# Nanobody variants against a VRR-NUC domain-containing protein

The target was a VRR-NUC domain-containing protein from Bacillota: MLEKELEGLLREETRRQGGRCFKWTSPGNTGVPDRIVILPKGKVGFVELKQAGKKPTRNQVLQLNRLLKLGCRVYLLDREVDIKEVLADIAKGGRPGARWKEQRL

The starting binder was a nanobody: QVQLQESGGGLVQAGGSLRLSCAASERIFERFSIGWYRQAPGKEREFVATIVESGSTYYADSVKGRFTISRDNAKNTVYLQMNSLKPEDTAVYYCAAVLYDDDDYTYYWGQGTQVTVSS

A model of the two together, with the target as the first chain:
Amino acid sequence: MLEKELEGLLREETRRQGGRCFKWTSPGNTGVPDRIVILPKGKVGFVELKQAGKKPTRNQVLQLNRLLKLGCRVYLLDREVDIKEVLADIAKGGRPGARWKEQRL
Amino acid sequence: QVQLQESGGGLVQAGGSLRLSCAASERIFERFSIGWYRQAPGKEREFVATIVESGSTYYADSVKGRFTISRDNAKNTVYLQMNSLKPEDTAVYYCAAVLYDDDDYTYYWGQGTQVTVSS
Repeated sequence: MLEKELEGLLREETRRQGGRCFKWTSPGNTGVPDRIVILPKGKVGFVELKQAGKKPTRNQVLQLNRLLKLGCRVYLLDREVDIKEVLADIAKGGRPGARWKEQRL
Repeated sequence: QVQLQESGGGLVQAGGSLRLSCAASERIFERFSIGWYRQAPGKEREFVATIVESGSTYYADSVKGRFTISRDNAKNTVYLQMNSLKPEDTAVYYCAAVLYDDDDYTYYWGQGTQVTVSS
């Protein structure tokens, strides 16, 4: 599955659950996650999209880990079969999900 | 632009099978994800299944394992094979081509085809 297709499926499923899936950038901060998912009642998750078999870059790993350490929900999404699980985990709110594990670089 | 025509709807007994077809007026699989949606009387239109440009498929939980979406690129046609049909599957089924742009979705809808599942 291409990354743009996975992104489209994530956006549509997020909308069906009453949320919004925004693309975001942070000038000067290379490697921030591709998407911010916001579900009803202020449930927020950061999602890095990857084509299957590809790994995040070093800068992406650093940014994901920084967000995770700040207590954010952070996810690496590379399969369409995981979309509903990721959104369900974001909808729980509170403590971060376990989809992204901290990695030393 | 893109015109879609559904066919294959009809009356079928519970437990039966039906195959819907969605023919496109032009080559669509290079630019669009193609999906099936349905609307029962008094309810909102709901997602059933989609096939993306790369050929990967995605299903609503209510139909997973019973319905199969597929395509024939040479015929510009998408199919929905519906097995183990239930009265709850009764609806007008719509084909849609979806263009994924940034945060805007563009949908091109067919006319719809009626599926009725008798108990």

The site was largely helical and rich in charged residues. The binder's CDR2 lay against target Glu5 and Leu9, its CDR3 met target Arg11, Glu12 and Arg15, and its framework reached target Arg16 and Lys84.

All structures and binding outcomes here were predicted, not measured. Each round compared a variant with the working design, the best so far. Numbering is sequential along each chain, and residues not marked as the target's belong to the binder.

## Round 1

With isoleucine in place of Val52 and tryptophan in place of Asp104, predicted binding weakened. In CDR2, Val52 had packed against target Glu5 and Leu9, while Asp104 in CDR3 had only grazed target Arg11. The variant could not be placed reliably, leaving the cause unresolved.

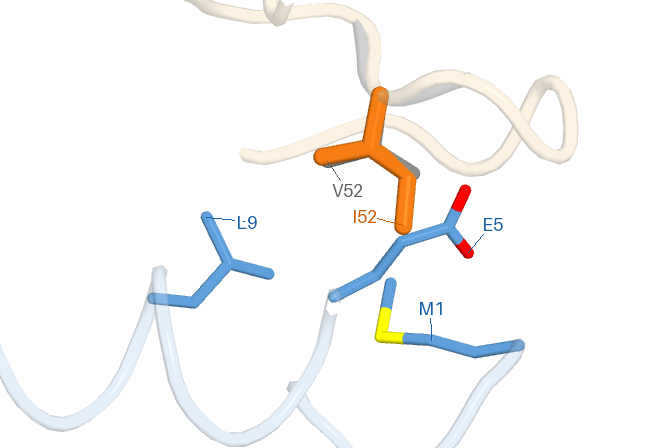
Isoleucine (orange) in place of Val52 (gray), overlaid on the earlier pose, with target Met1, Glu5 and Leu9 (blue). Dashes in these pictures mark polar contacts in a single prediction; the description keeps to bonds found in a majority of the models.

## Round 2

When leucine was introduced in place of Tyr105, modelled binding improved greatly, and the mutation was kept. Leucine preserved CDR3's packing against target Arg11, Glu12 and Arg15 but gave up a hydrogen bond to the target's backbone. Ser33 and Val98 gained contacts with target Glu12, and Tyr37 with target Arg16. The smaller side chain may have fitted better against the hydrocarbon portions of the target's charged residues.

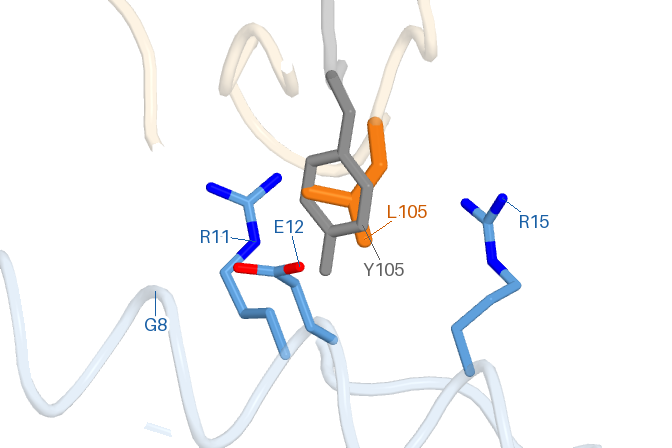
Leucine in place of Tyr105, with target Gly8, Arg11, Glu12 and Arg15.

## Round 3

With leucine in place of Tyr100, histidine in place of Asp102 and glutamate in place of Asp103, predicted affinity stayed about where it was. Position 100 lost its contacts with target Gly8 and Glu12. However, all three new residues made backbone hydrogen bonds to target Arg11, perhaps compensating, and Glu103 retained a salt bridge to target Arg35. The working design was unchanged.

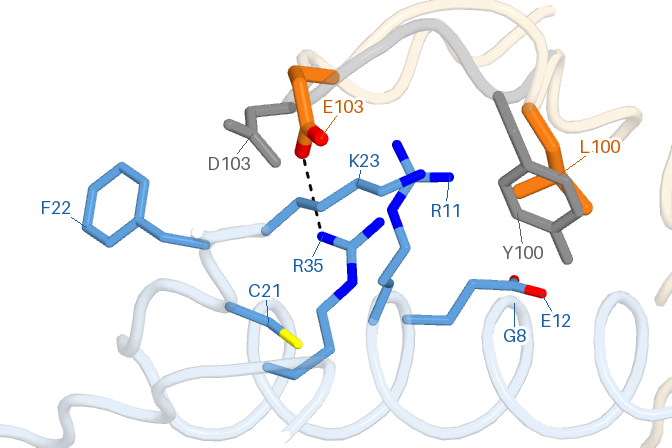
Glutamate in place of Asp103 and leucine in place of Tyr100, with target Gly8, Arg11, Glu12 and Arg35.

## Round 4

Putting tyrosine in place of Ser33 in CDR1 was predicted to make binding weaker. Tyrosine kept serine's hydrogen bond to target Glu12 and added packing there and at target Gly8. Yet Val98 and Tyr100 lost packing on that same patch, suggesting that the ring displaced its neighbours.

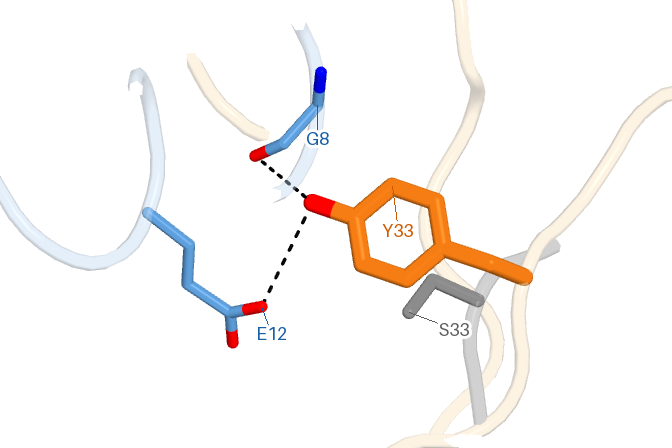
Tyrosine in place of Ser33, with target Gly8 and Glu12.

## Round 5

Relative to the working design, isoleucine in place of Val52 and tyrosine in place of Leu105 made the computed interaction far weaker. No dependable complex emerged. Both mutations enlarged residues already packed against the target, so crowding was plausible at either.

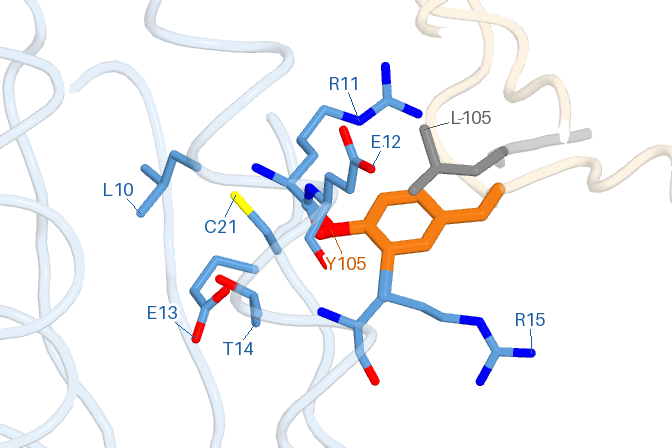
Tyrosine in place of Leu105, with target residues including Arg11, Glu12 and Arg15.

## Round 6

Threonine in place of Val52, leucine in place of Val98 and glutamate in place of Asp101 were expected to lower affinity sharply. The valines had packed against target Glu5, Leu9 and Glu12, and Asp101 had made a backbone hydrogen bond to target Arg11. The variant's placement was too uncertain to explain the loss.

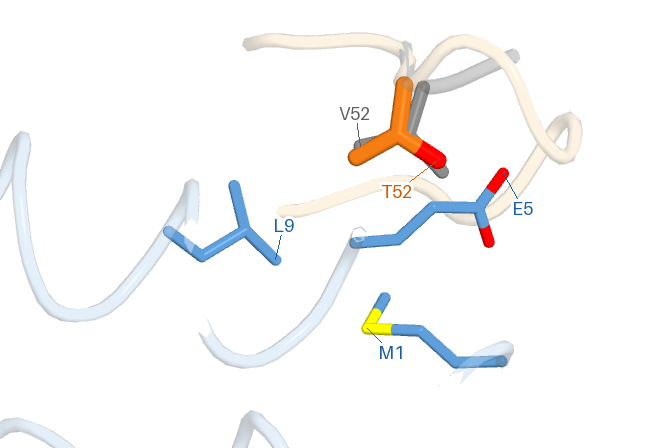
Threonine in place of Val52, overlaid on the earlier pose, with target Met1, Glu5 and Leu9.

## Round 7

With glycine in place of Ser56 and tyrosine in place of Asp102, predicted binding improved, and both were carried forward. Position 56 in CDR2 still only brushed target Met1, and position 102 kept its backbone hydrogen bond to target Arg11. Tyr58 and Asp61 gained contacts with target Lys84, possibly through a small shift of CDR2.

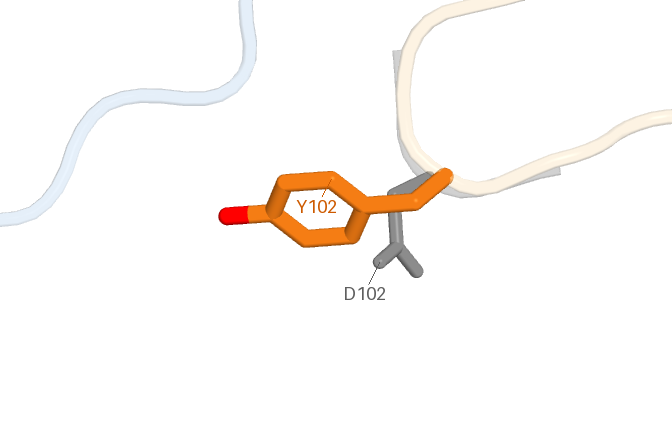
Tyrosine in place of Asp102, with no target residue near enough to draw.

## Round 8

When lysine was introduced in place of Glu53, modelled binding held about steady, and the mutation was not kept. Reversing this CDR2 charge removed both a salt bridge to target Lys4 and a likely repulsion from target Glu5. The two effects may have cancelled.

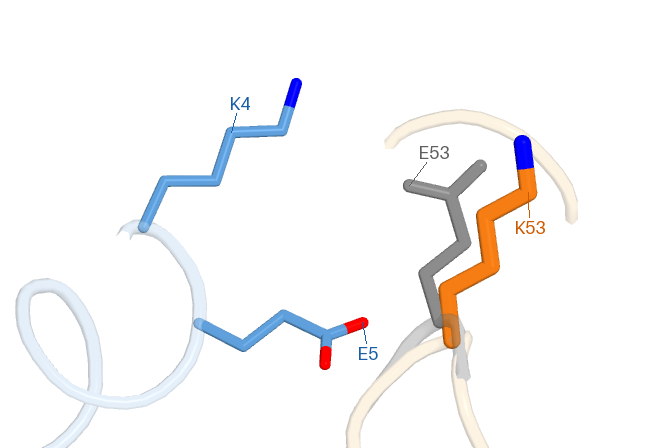
Lysine in place of Glu53, with target Lys4 and Glu5.

## Round 9

With proline in place of Asp101 and histidine in place of Leu105, predicted affinity fell steeply, and no reliable arrangement was found. Proline may have distorted the backbone that bonded to target Arg11, or polar histidine may have suited leucine's packing site poorly.

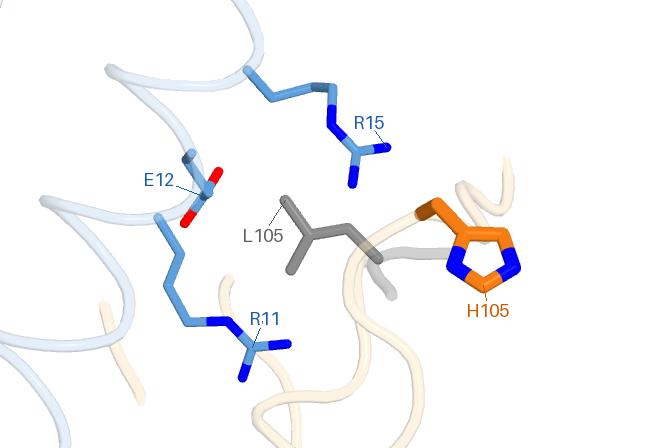
Histidine in place of Leu105, overlaid on the earlier pose, with target Arg11, Glu12 and Arg15.

## Round 10

Putting threonine in place of Val52, isoleucine in place of Val98 and aspartate in place of Leu105 was predicted to make binding weaker. Position 52 no longer packed against target Leu9, and Ile98 scarcely reached target Glu12. Asp105 traded packing for a salt bridge to target Arg11, but sat near the like charge of target Glu12. Lost packing and repulsion probably outweighed the new bridge.

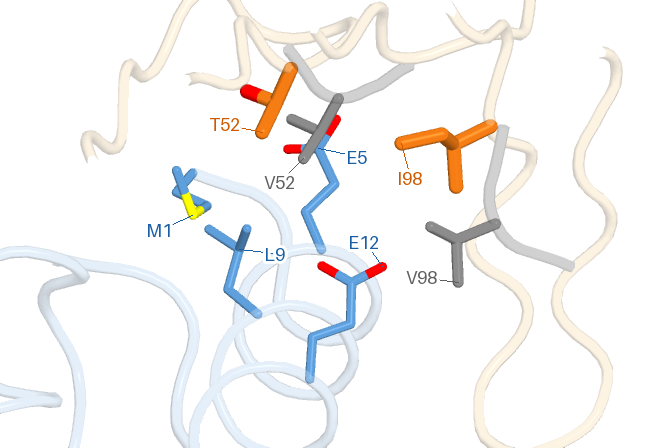
Threonine in place of Val52 and isoleucine in place of Val98, with target Met1, Glu5, Leu9 and Glu12.

## Round 11

Relative to the working design, proline in place of Glu53 made the computed interaction neither clearly stronger nor weaker, and it was set aside. Proline gave up the salt bridge to target Lys4 but packed against target Glu5 without charge repulsion, apparently an even exchange.

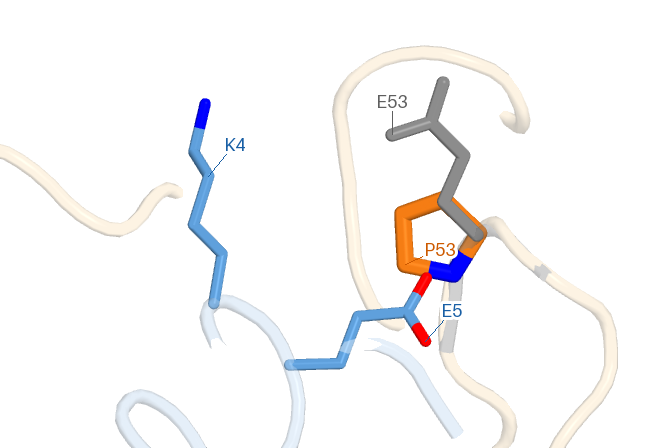
Proline in place of Glu53, with target Lys4 and Glu5.

## Round 12

Aspartate in place of Tyr102 was expected to leave affinity roughly intact, and the working design kept tyrosine. The backbone hydrogen bond to target Arg11 disappeared, as did the target Lys84 contacts gained in round 7. This reversal pointed to Gly56 as the likelier source of that round's gain, though the contacts did not explain why.

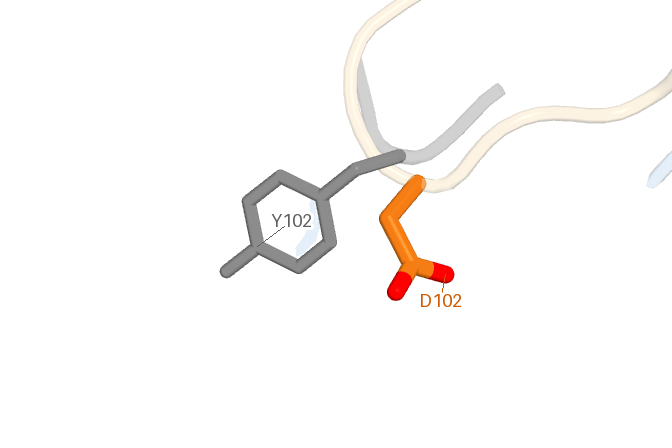
Aspartate in place of Tyr102, with no target residue near enough to draw.

## Round 13

With tyrosine in place of Gly56 and aspartate in place of Tyr107, predicted binding weakened greatly. The original residues had only skimmed target Met1 and Glu12, respectively. Added bulk at 56 or an acid near target Glu12 could have been responsible, but there was no trustworthy structure to decide.

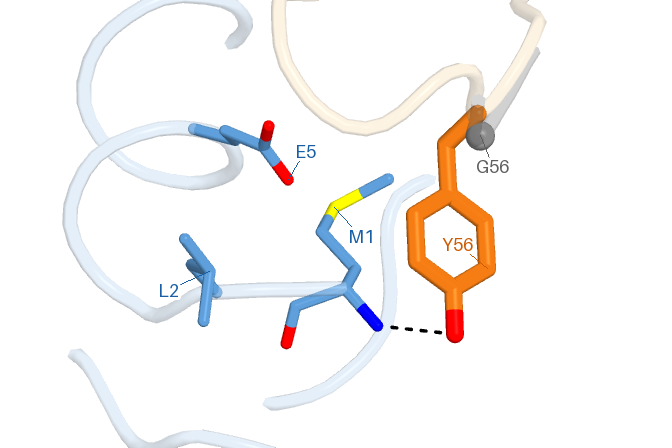
Tyrosine in place of Gly56, with target Met1, Leu2 and Glu5.

## Round 14

When arginine in place of Glu30, proline in place of Glu53 and aspartate in place of Tyr102 were introduced together, modelled binding improved, and all three were kept. Pro53 replaced glutamate's mixed charge interactions with packing against target Glu5, while Tyr100 gained contacts with target Glu5 and Arg11. The mutations at 53 and 102 had each been neutral alone, implicating Arg30 or the combination. Position 30 in CDR1 made no steady target contact before or after, so any effect was presumably indirect.

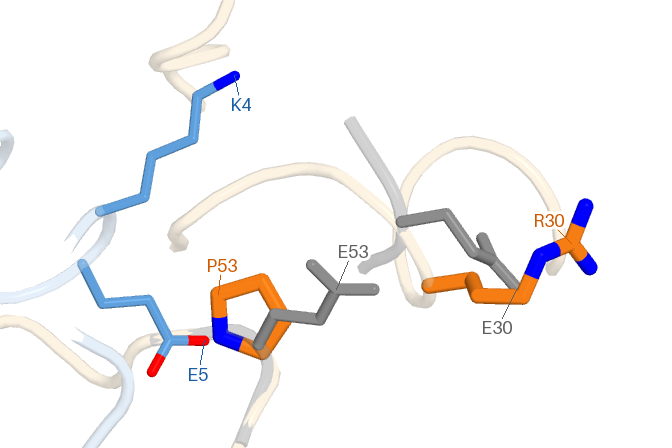
Proline in place of Glu53 and arginine in place of Glu30, with target Lys4 and Glu5.

## Round 15

With glutamine in place of Gly56, predicted affinity fell sharply, and the binder's position became uncertain. Glycine had hardly touched target Met1, so its value probably lay in its small size or backbone freedom.

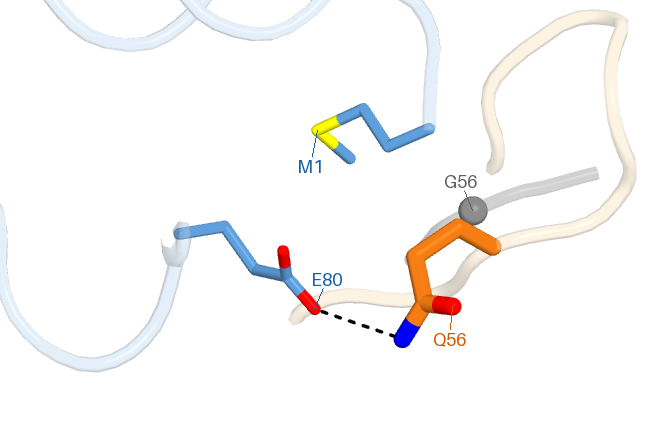
Glutamine in place of Gly56, with target Met1 and Glu80.

## Round 16

Putting tyrosine in place of Leu105 was predicted to make binding weaker. Tyrosine still packed against target Arg11 and Glu12 but lost leucine's packing and backbone hydrogen bond with target Arg15. Tyr37 and Tyr100 also lost contacts, again suggesting that the ring fitted less well.

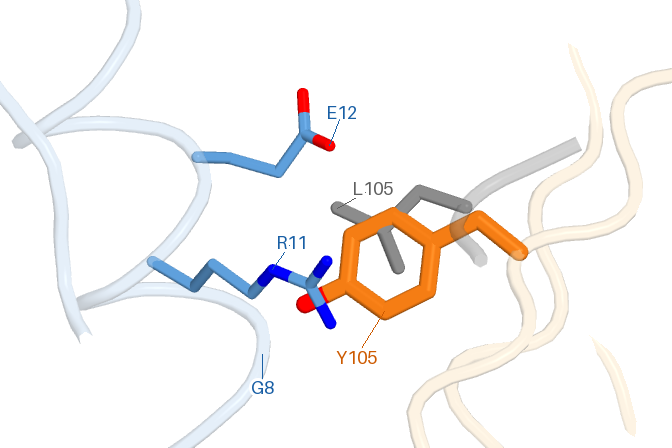
Tyrosine in place of Leu105, the earlier binder overlaid on the new pose, with target Gly8, Arg11 and Glu12.

## The final design and the target's preferences

The best design came from round 14 and was predicted to bind far better than the start: QVQLQESGGGLVQAGGSLRLSCAASERIFRRFSIGWYRQAPGKEREFVATIVPSGGTYYADSVKGRFTISRDNAKNTVYLQMNSLKPEDTAVYYCAAVLYDDDDLTYYWGQGTQVTVSS

It differed from the start by Arg30, Pro53, Gly56 and Leu105, and its interface was modelled with confidence.

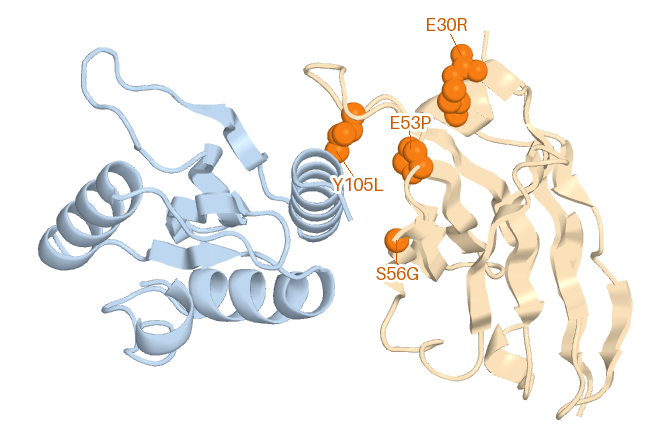
The final complex, with the target pale blue, the binder pale orange and the mutated side chains as orange spheres.

The predictions favored packing against this charged surface, supported by hydrogen bonds. Val52 and Tyr58 covered target Leu9, Tyr100 and Tyr107 bonded to target Glu12, and CDR3 made backbone hydrogen bonds to target Arg11. In the framework, Tyr37 and Phe47 met target Arg16, and Asp61 paired with target Lys84.

The clearest predicted preferences were for aliphatic leucine at 105, glycine at 56 and small, polar serine at 33. Valine remained the safest choice at 52 and 98, although its replacements were tested only alongside other mutations. Positions 53 and 102 tolerated varied chemistry. The predictions argued against bulk at 33 or 56, against tyrosine at 105 and, less certainly, against histidine or aspartate there.